# Nanobody variants against a Spo0E-like sporulation regulatory protein

The target is a Spo0E-like sporulation regulatory protein from Tepidibacillus.

Target sequence: MSTPIYDKKKQLQYIKDKLQLITYMVNQIDSDSIELEDFQYLAEELKDLLVKTNMFHFRNETVQKEKGVPVK

Starting nanobody, numbered sequentially along the chain: QVQLQESGGGLVQAGGSLTLSCAVSGLTIRYFAMGWFRQAPGKEREFVAAISGRDGSTYYTDSVKGRFTISRDNAKNTVFLQMNSLKPEDTAVYYCAASFTGRRSGEITFTPEDYWGQGTQVTVSS

Folding the sequences together gives this model.
Amino acid sequence: MSTPIYDKKKQLQYIKDKLQLITYMVNQIDSDSIELEDFQYLAEELKDLLVKTNMFHFRNETVQKEKGVPVK
Amino acid sequence: QVQLQESGGGLVQAGGSLTLSCAVSGLTIRYFAMGWFRQAPGKEREFVAAISGRDGSTYYTDSVKGRFTISRDNAKNTVFLQMNSLKPEDTAVYYCAASFTGRRSGEITFTPEDYWGQGTQVTVSS
Repeated sequence: MSTPIYDKKKQLQYIKDKLQLITYMVNQIDSDSIELEDFQYLAEELKDLLVKTNMFHFRNETVQKEKGVPVK
Repeated sequence: QVQLQESGGGLVQAGGSLTLSCAVSGLTIRYFAMGWFRQAPGKEREFVAAISGRDGSTYYTDSVKGRFTISRDNAKNTVFLQMNSLKPEDTAVYYCAASFTGRRSGEITFTPEDYWGQGTQVTVSS
């Protein structure tokens, strides 16, 4: 995932895939044996999702501004 | 998307060696237990080897102990199975698996809901 993603359909798929992974990880945590590091692993994946979602917003905002410049 | 891609299978003479690789994308193998399973035609999938996510403890089925070695390279997000002294009985499709439950040593269990690769064929001829 080092290549920037500008395609909105691919951006949405990235979010869906990350959410599926996070859901899977939560479902694998046994409530009787939760440890501090389980939260750390989840937090790292959630942080990545947040950062990527913000980057998608920024990229789409930049494209929208370029297209919206009025011509007399 | 999580993908586990096995490679390194092929045809080898009995007594020979192969190294299987499992390149992983979409998850960080450091957090997970990684494992190898195999399935011969007409048989159920069987456990071969696993490596715990946190402490790197390794586990093997009895029939491969001393011949097979599981290892990982966290920087490359890749898991390996070194197979030595191969026997015709080792002929199977080998699958890589990732399980978040098995991140703790002592209870490595893989389920159909975990992540699985598509398999690589290993054929050992007499």

All structures here are computed models, and every binding outcome is a prediction drawn from them rather than a measurement.

## A98L + S99V + F100D + R103T

The starting design is the first reference. In its CDR3, Ala98 and Ser99 graze target Tyr24, while Arg103 pairs with target Asp38 and rests on Tyr41. Binder Phe100 packs against target Tyr24, Met25, Gln28, Ile29 and Tyr41, and its backbone hydrogen-bonds to Tyr24.

The variant is predicted to bind far less strongly. It has no reliable pose. Burying a carboxylate in a largely nonpolar patch is a plausible cause, though the other substitutions may contribute.

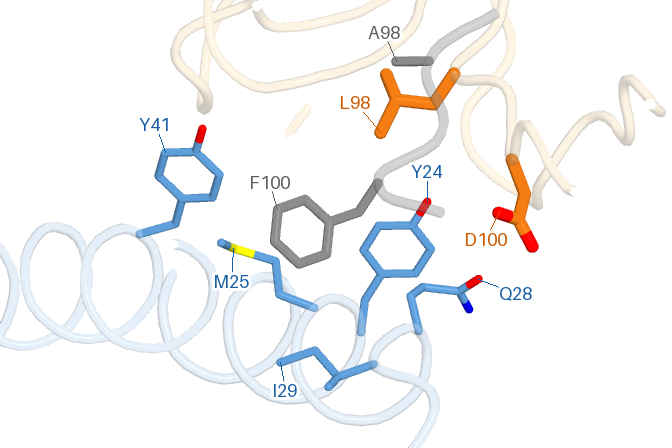
F100D and A98L, overlaid on the reference pose near target Tyr24, Met25 and Tyr41, with old side chains gray, new ones orange and target residues blue. These views use one predicted model apiece and draw its polar contacts as dashes; the text follows the consensus of the predictions, so the two can differ.

## D114Y

Binder Asp114, in CDR3, lies against target Tyr24 and hydrogen-bonds to it.

The D114Y form is predicted to perform worse than the reference. Its placement is uncertain, but this lone substitution suggests that a small hydrogen-bond acceptor suits the site better than a bulky ring.

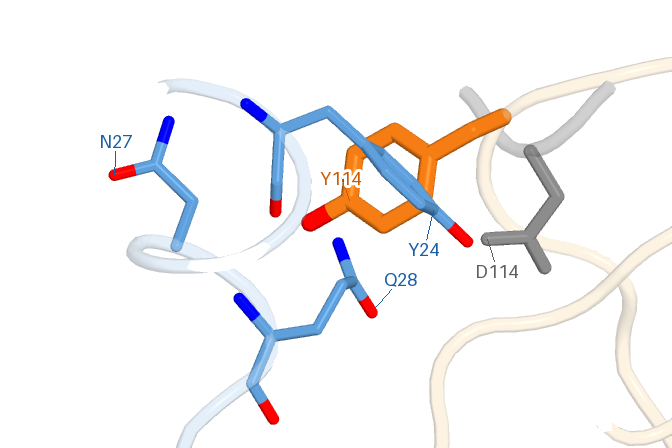
D114Y overlaid on the reference pose, beside target Tyr24, Asn27 and Gln28.

## F100I + R104S + D114S + Y115W

Besides Phe100 and Asp114, this alters two more CDR3 residues. Arg104 forms salt bridges with target Glu35 and Asp38 and hydrogen-bonds to the Ser33 backbone. Binder Tyr115 packs against target Leu21 and Tyr24.

Upon these substitutions, the complex is expected to form less readily. No dependable pose emerges, and lost charge pairing cannot be separated from altered packing.

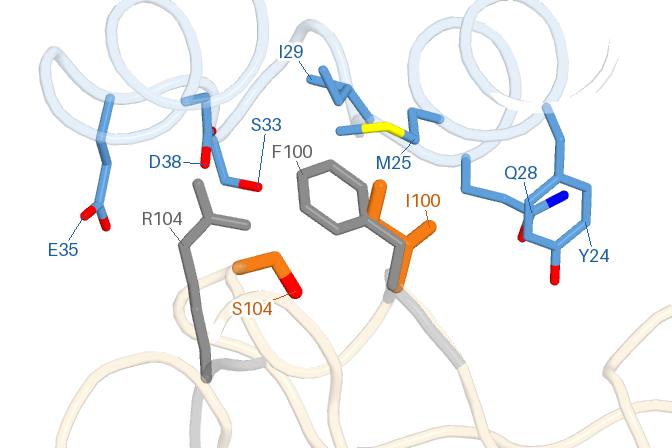
F100I and R104S with target Tyr24, Met25, Glu35 and Asp38.

## Y31Q + T101N

Binder Tyr31, in CDR1, packs against target Tyr41 and Glu44 and hydrogen-bonds to the latter. In CDR3, Thr101 only brushes target Gln28.

The variant is predicted to bind more strongly and becomes the reference. Gln31 stays on target Tyr41 and hydrogen-bonds to both Glu44 and Glu45, while Asn101 settles against target Gln28. Binder Phe32 loses its contact with target Met25. A flexible amide may serve the neighbouring carboxylates better than a rigid phenol, although either substitution could carry the gain.

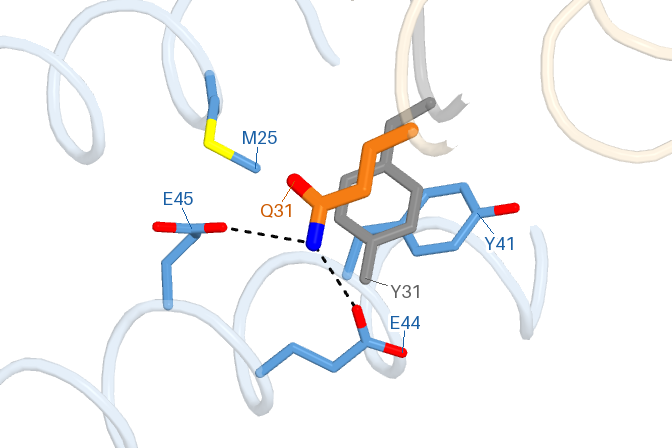
Y31Q with target Met25, Tyr41, Glu44 and Glu45.

## L27Y + S99W + F100I + E113M

In CDR1, Leu27 rests on target Leu21. In CDR3, Ser99 and Glu113 skim target Tyr24, and Phe100 covers the patch around Met25.

This form is predicted to perform far worse than the reference. The model cannot place it with confidence. Tryptophan may crowd position 99, and isoleucine lacks the flat face of Phe100, but neither effect is isolated.

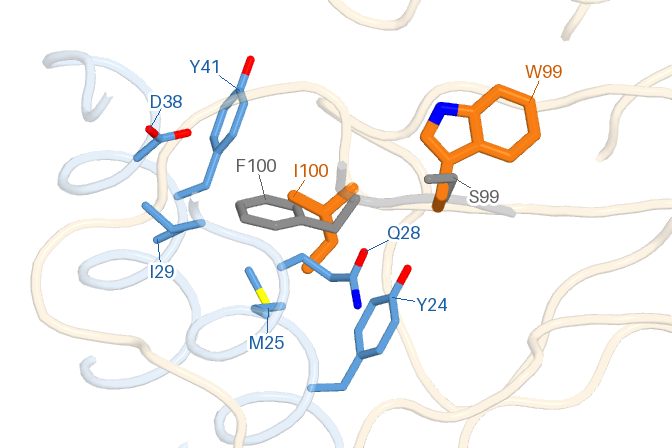
F100I and S99W overlaid on the reference pose, near target Tyr24, Met25 and Tyr41.

## G26S + Y115N

Binder Gly26, in CDR1, barely reaches target Leu21, whereas Tyr115 lies against both Leu21 and Tyr24.

With this pair, the complex is expected to form much less readily. The pose is unresolved. A small polar amide is probably a poor replacement for a ring on this hydrophobic surface, and losing glycine may also constrain CDR1.

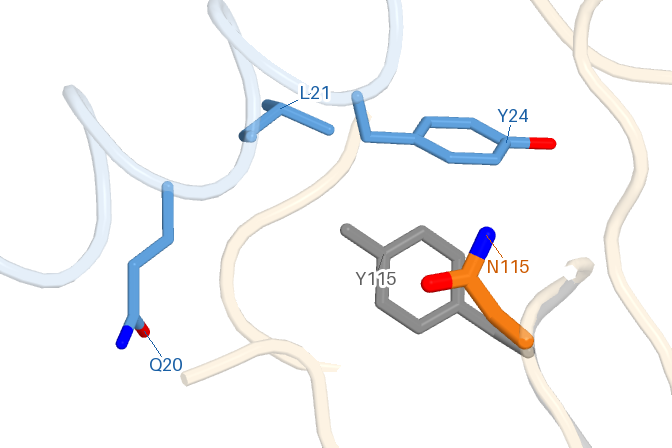
Y115N with target Gln20, Leu21 and Tyr24.

## N101D + Y115V

Binder Asn101 touches target Gln28, and Tyr115 still covers target Leu21 and Tyr24.

The variant is expected to bind far less strongly. Again there is no trustworthy pose. Aspartate brings negative charge toward an acidic target, and valine, though nonpolar, may be too short to replace the ring.

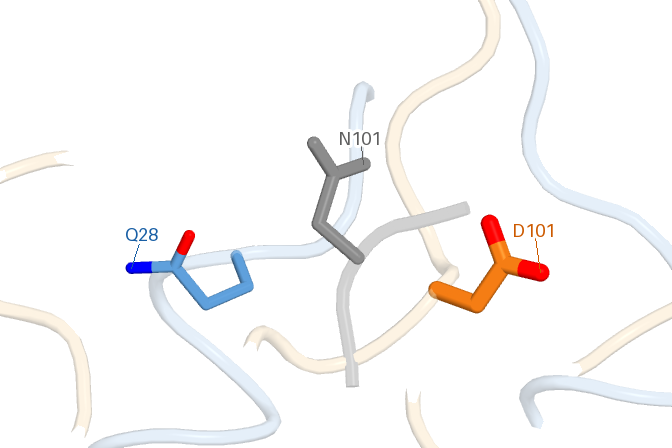
N101D beside target Gln28.

## G53R

Binder Gly53, in CDR2, makes no lasting contact with the target.

The G53R form is predicted to perform better than the reference and takes its place. Arg53 forms salt bridges with target Glu35 and Asp38 and packs against Tyr41, while binder Phe100 gains contact with Asp38. The gain belongs to this substitution, probably because a long, positive side chain reaches acidic groups from a previously idle position.

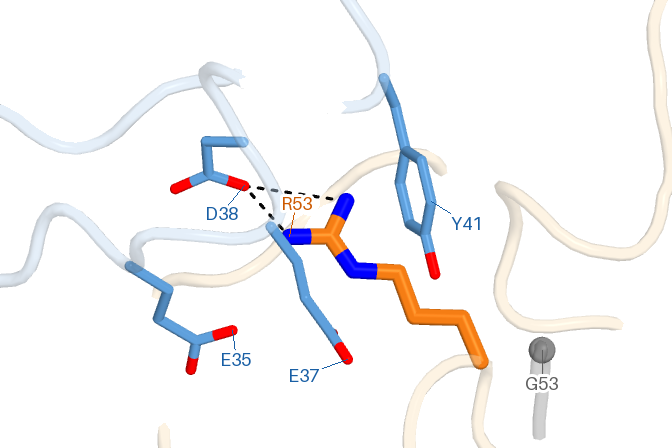
G53R with target Glu35, Glu37, Asp38 and Tyr41.

## Q31R + R53N + R54S + R103G

Binder Gln31 touches target Tyr41, Glu44 and Glu45, and Arg53 holds its new salt bridges. At this stage Arg54, in CDR2, only grazes target Glu35 and Glu37, and Arg103 leans on target Asp30.

Upon these substitutions, the complex is expected to form much less readily. Arg31 pairs with target Glu44 and Glu45, and the Gly103 backbone hydrogen-bonds to target Ser33 and Asp38. However, Asn53 merely brushes target Tyr41, Ser54 has no steady partner, and Phe100 leaves target Asp38. Removing positive charge around the Glu35 to Asp38 stretch likely outweighs the new contacts.

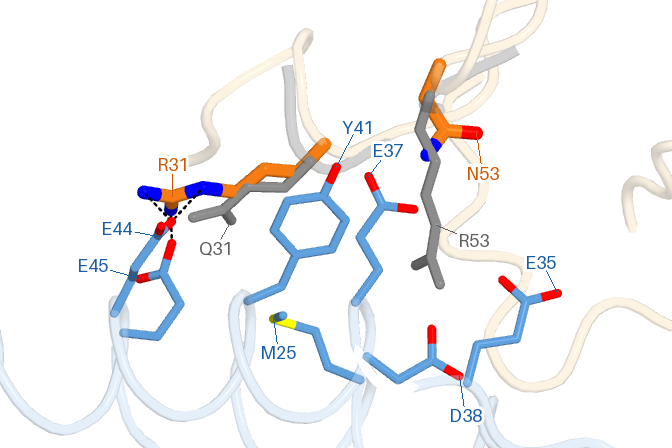
Q31R and R53N with target Glu35, Asp38, Tyr41, Glu44 and Glu45.

## Q31R + S99G

Binder Gln31 hydrogen-bonds to target Glu44 and Glu45 and rests on Tyr41. Binder Ser99 hardly touches target Tyr24.

The variant is predicted to bind more strongly and is the new reference. Arg31 keeps the Tyr41 packing and forms salt bridges with target Glu44, Glu45 and Asp48. Gly99 remains marginal, while binder Phe32 shifts from target Tyr24 to Leu21 and Met25. Charge pairing is the likelier explanation, though glycine may help the loop settle. Arg31 also appeared in the preceding variant, which suggests the trouble there lay in its companions.

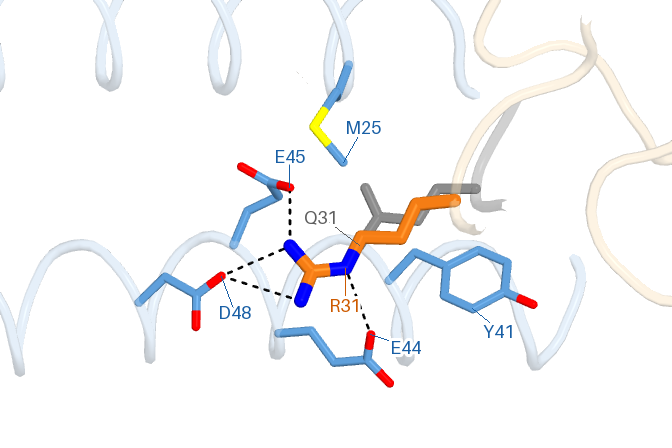
Q31R with target Tyr41, Glu44, Glu45 and Asp48.

## R53S + F100L + R103K + Y115N

Binder Arg53 now pairs with target Glu37 and Asp38. Arg103 lies against target Asp30 and Glu35 and hydrogen-bonds to the backbone of Gln28 and Ser33. Binder Phe100 and Tyr115 flank target Tyr24.

This form is predicted to perform far worse than the reference. It finds no convincing pose. Lysine preserves the charge at 103, but losing Arg53 and both rings plausibly weakens ionic and hydrophobic contacts together.

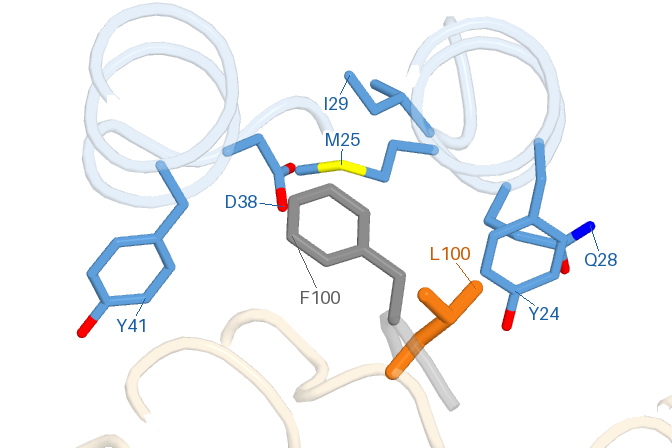
F100L overlaid on the reference pose, near target Tyr24, Met25, Ile29 and Tyr41.

## R31N + R103Y + E113V + D114V

Binder Arg31 engages target Glu44, Glu45 and Asp48, and Arg103 sits by target Asp30 and Glu35. Binder Glu113 grazes target Tyr24, to which Asp114 hydrogen-bonds.

With these substitutions, the complex is expected to form much less readily. Its geometry is uncertain. Asparagine is short and neutral where arginine spanned an acidic cluster, and valine's side chain cannot hydrogen-bond, so several losses may combine.

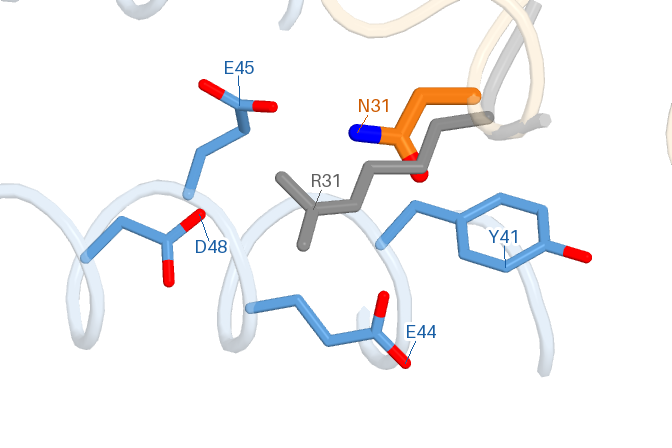
R31N overlaid on the reference pose, by target Tyr41, Glu44, Glu45 and Asp48.

## R103G + D114E

Binder Arg103 hydrogen-bonds to the backbone of target Gln28 and Ser33, and Asp114 to target Tyr24.

The variant is predicted to bind far less strongly. No reliable pose is found. Glycine removes a positive side chain beside an acidic loop, while glutamate keeps the charge at 114 but may overreach. Either could be responsible.

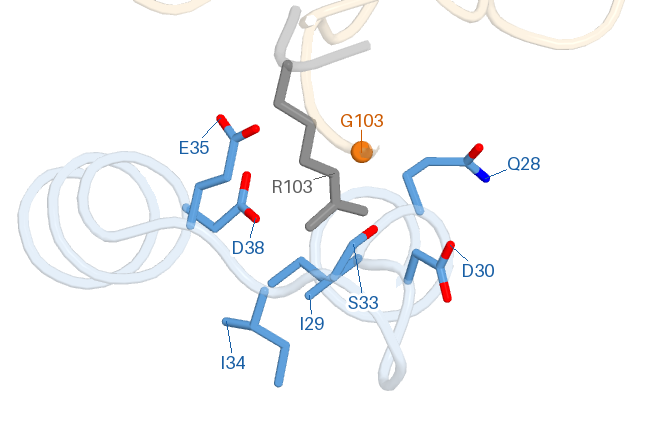
R103G overlaid on the reference pose, near target Gln28, Asp30, Ser33 and Glu35.

## G99L + D114N

Both binder residues lie near target Tyr24, Gly99 just touching it and Asp114 hydrogen-bonding to it.

This form is predicted to perform far worse than the reference. The model leaves its position unsettled. Valine, tryptophan and now leucine at 99 all accompany losses, hinting at limited room, although none is tested alone.

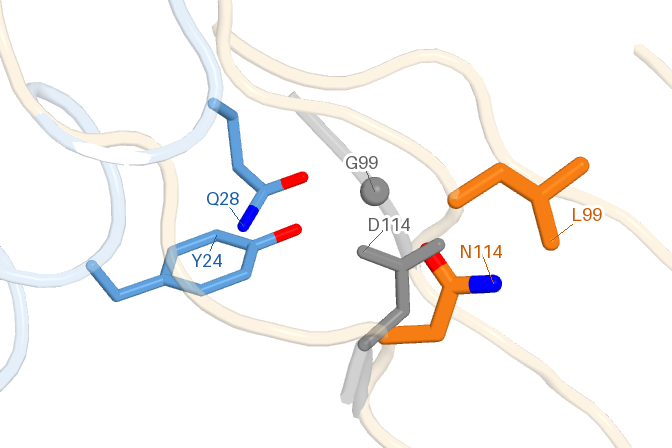
D114N and G99L overlaid on the reference pose, beside target Tyr24 and Gln28.

## R54S + N101R + E107R + Y115F

Binder Arg54 rests on target Glu37, and Tyr115 on target Leu21 and Tyr24. In CDR3, neither Asn101 nor Glu107 has a steady target partner in the current reference.

Upon these substitutions, the complex is expected to form more readily, and the variant becomes the reference. Arg101 forms salt bridges with target Glu35 and Asp38, packs against Gln28 and hydrogen-bonds to the Ser33 backbone. Ser54 hydrogen-bonds to target Glu37. Phe115 preserves the earlier packing, so the hydroxyl seems dispensable. Arg107 makes no lasting contact but raises the net positive charge. Arg101 is the most plausible contributor, though it is not isolated.

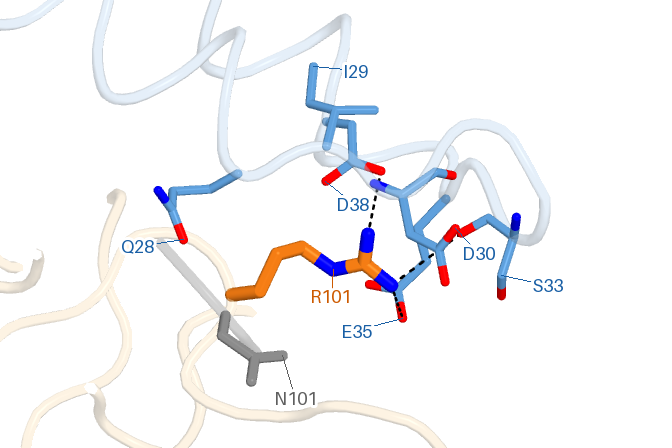
N101R with target Gln28, Ser33, Glu35 and Asp38.

## F100L + D114N

Binder Phe100 contacts target Tyr24, Met25, Gln28, Ile29, Asp38 and Tyr41, and Asp114 hydrogen-bonds to Tyr24.

The variant is expected to bind far less strongly. Leu100 reaches only target Met25 and Gln28 and loses the backbone hydrogen bond to Tyr24. Binder Arg53 also loses its salt bridge to target Glu35. Since Asn114 keeps its hydrogen bond, the missing ring is the likelier cause, though the charge at 114 may matter too.

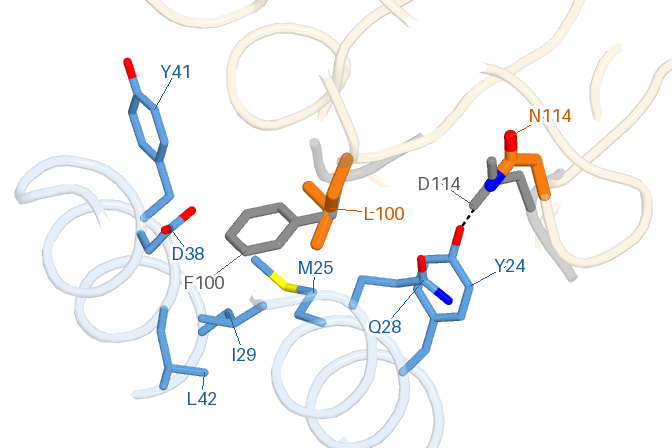
F100L and D114N with target Tyr24, Met25, Gln28, Ile29 and Tyr41.

## L27F + T28S

In CDR1, Leu27 packs against target Leu21, and Thr28 brushes target Glu45.

This form is predicted to perform worse than the reference. Phe27 and Ser28 keep the same partners, the binder's Gly26 backbone gains a hydrogen bond to target Lys18, and binder Phe32 gains contact with target Tyr24. These contacts do not explain the decline.

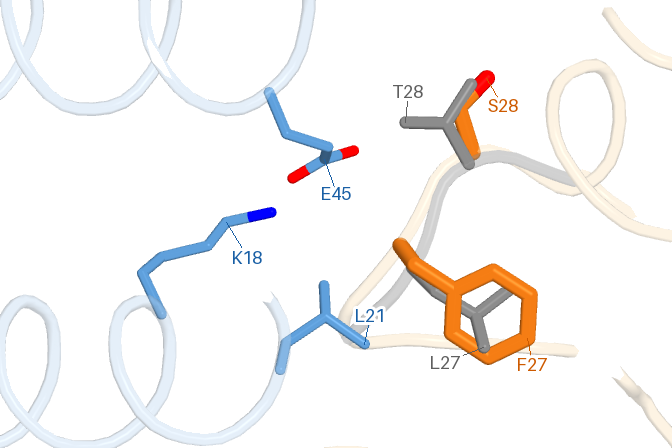
L27F and T28S with target Lys18, Leu21 and Glu45.

## R53M

Binder Arg53 forms salt bridges with target Glu35 and Asp38 and packs against Glu37, Asp38 and Tyr41.

Upon R53M, the complex is expected to form much less readily. No dependable pose remains. Methionine offers a long, flexible chain without the charge, suggesting that the guanidinium group is what matters here.

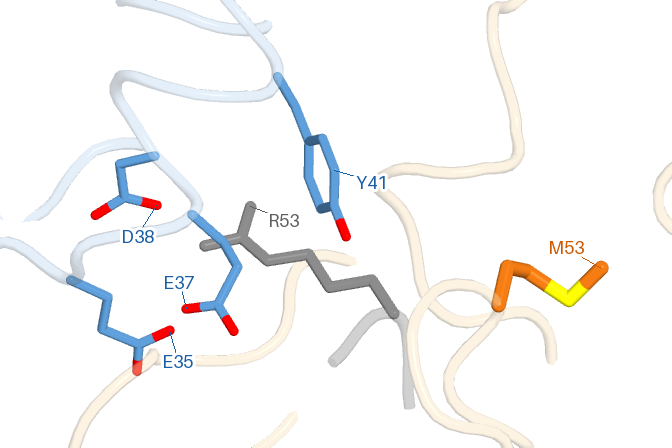
R53M overlaid on the reference pose, by target Glu35, Glu37, Asp38 and Tyr41.

## The final design and what the target wants

The best design is the R54S + N101R + E107R + Y115F variant, which also carries Q31R, G53R and S99G. It is predicted to bind far better than the start, with a confidently modelled interface.

Final sequence: QVQLQESGGGLVQAGGSLTLSCAVSGLTIRRFAMGWFRQAPGKEREFVAAISRSDGSTYYTDSVKGRFTISRDNAKNTVFLQMNSLKPEDTAVYYCAAGFRGRRSGRITFTPEDFWGQGTQVTVSS

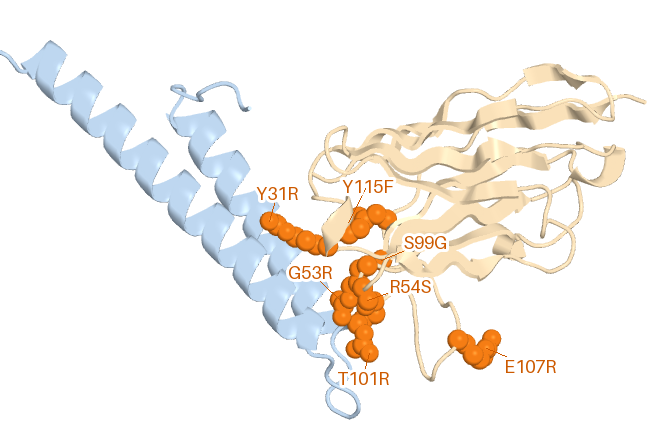
The whole final complex, with the target pale blue, the binder pale orange and side chains that differ from the start as orange spheres.

The predictions favor an aromatic core flanked by positive charge. Binder Phe100 covers the patch around target Tyr24, Met25, Ile29 and Tyr41, and position 115 appears to need a phenylalanine or tyrosine ring against Leu21 and Tyr24. Binder Leu27 and Phe32 add hydrophobic packing on target Leu21, and Asp114 hydrogen-bonds to target Tyr24.

Around that core, the models favor arginine. Binder Arg53, Arg101 and Arg103 engage the acidic site at target Glu35 and Asp38, while Arg31 meets target Glu44, Glu45 and Asp48, with binder Arg30 also pairing with Glu44. The evidence is firmest for Arg53, which is tested alone.

The predictions disfavor replacing Phe100 or Asp114, removing arginine at 53 or 103, adding bulk at 99, placing aspartate at 100 or 101, and putting a small side chain at 115. Most of these warnings come from combined substitutions, so the cost of each remains an inference.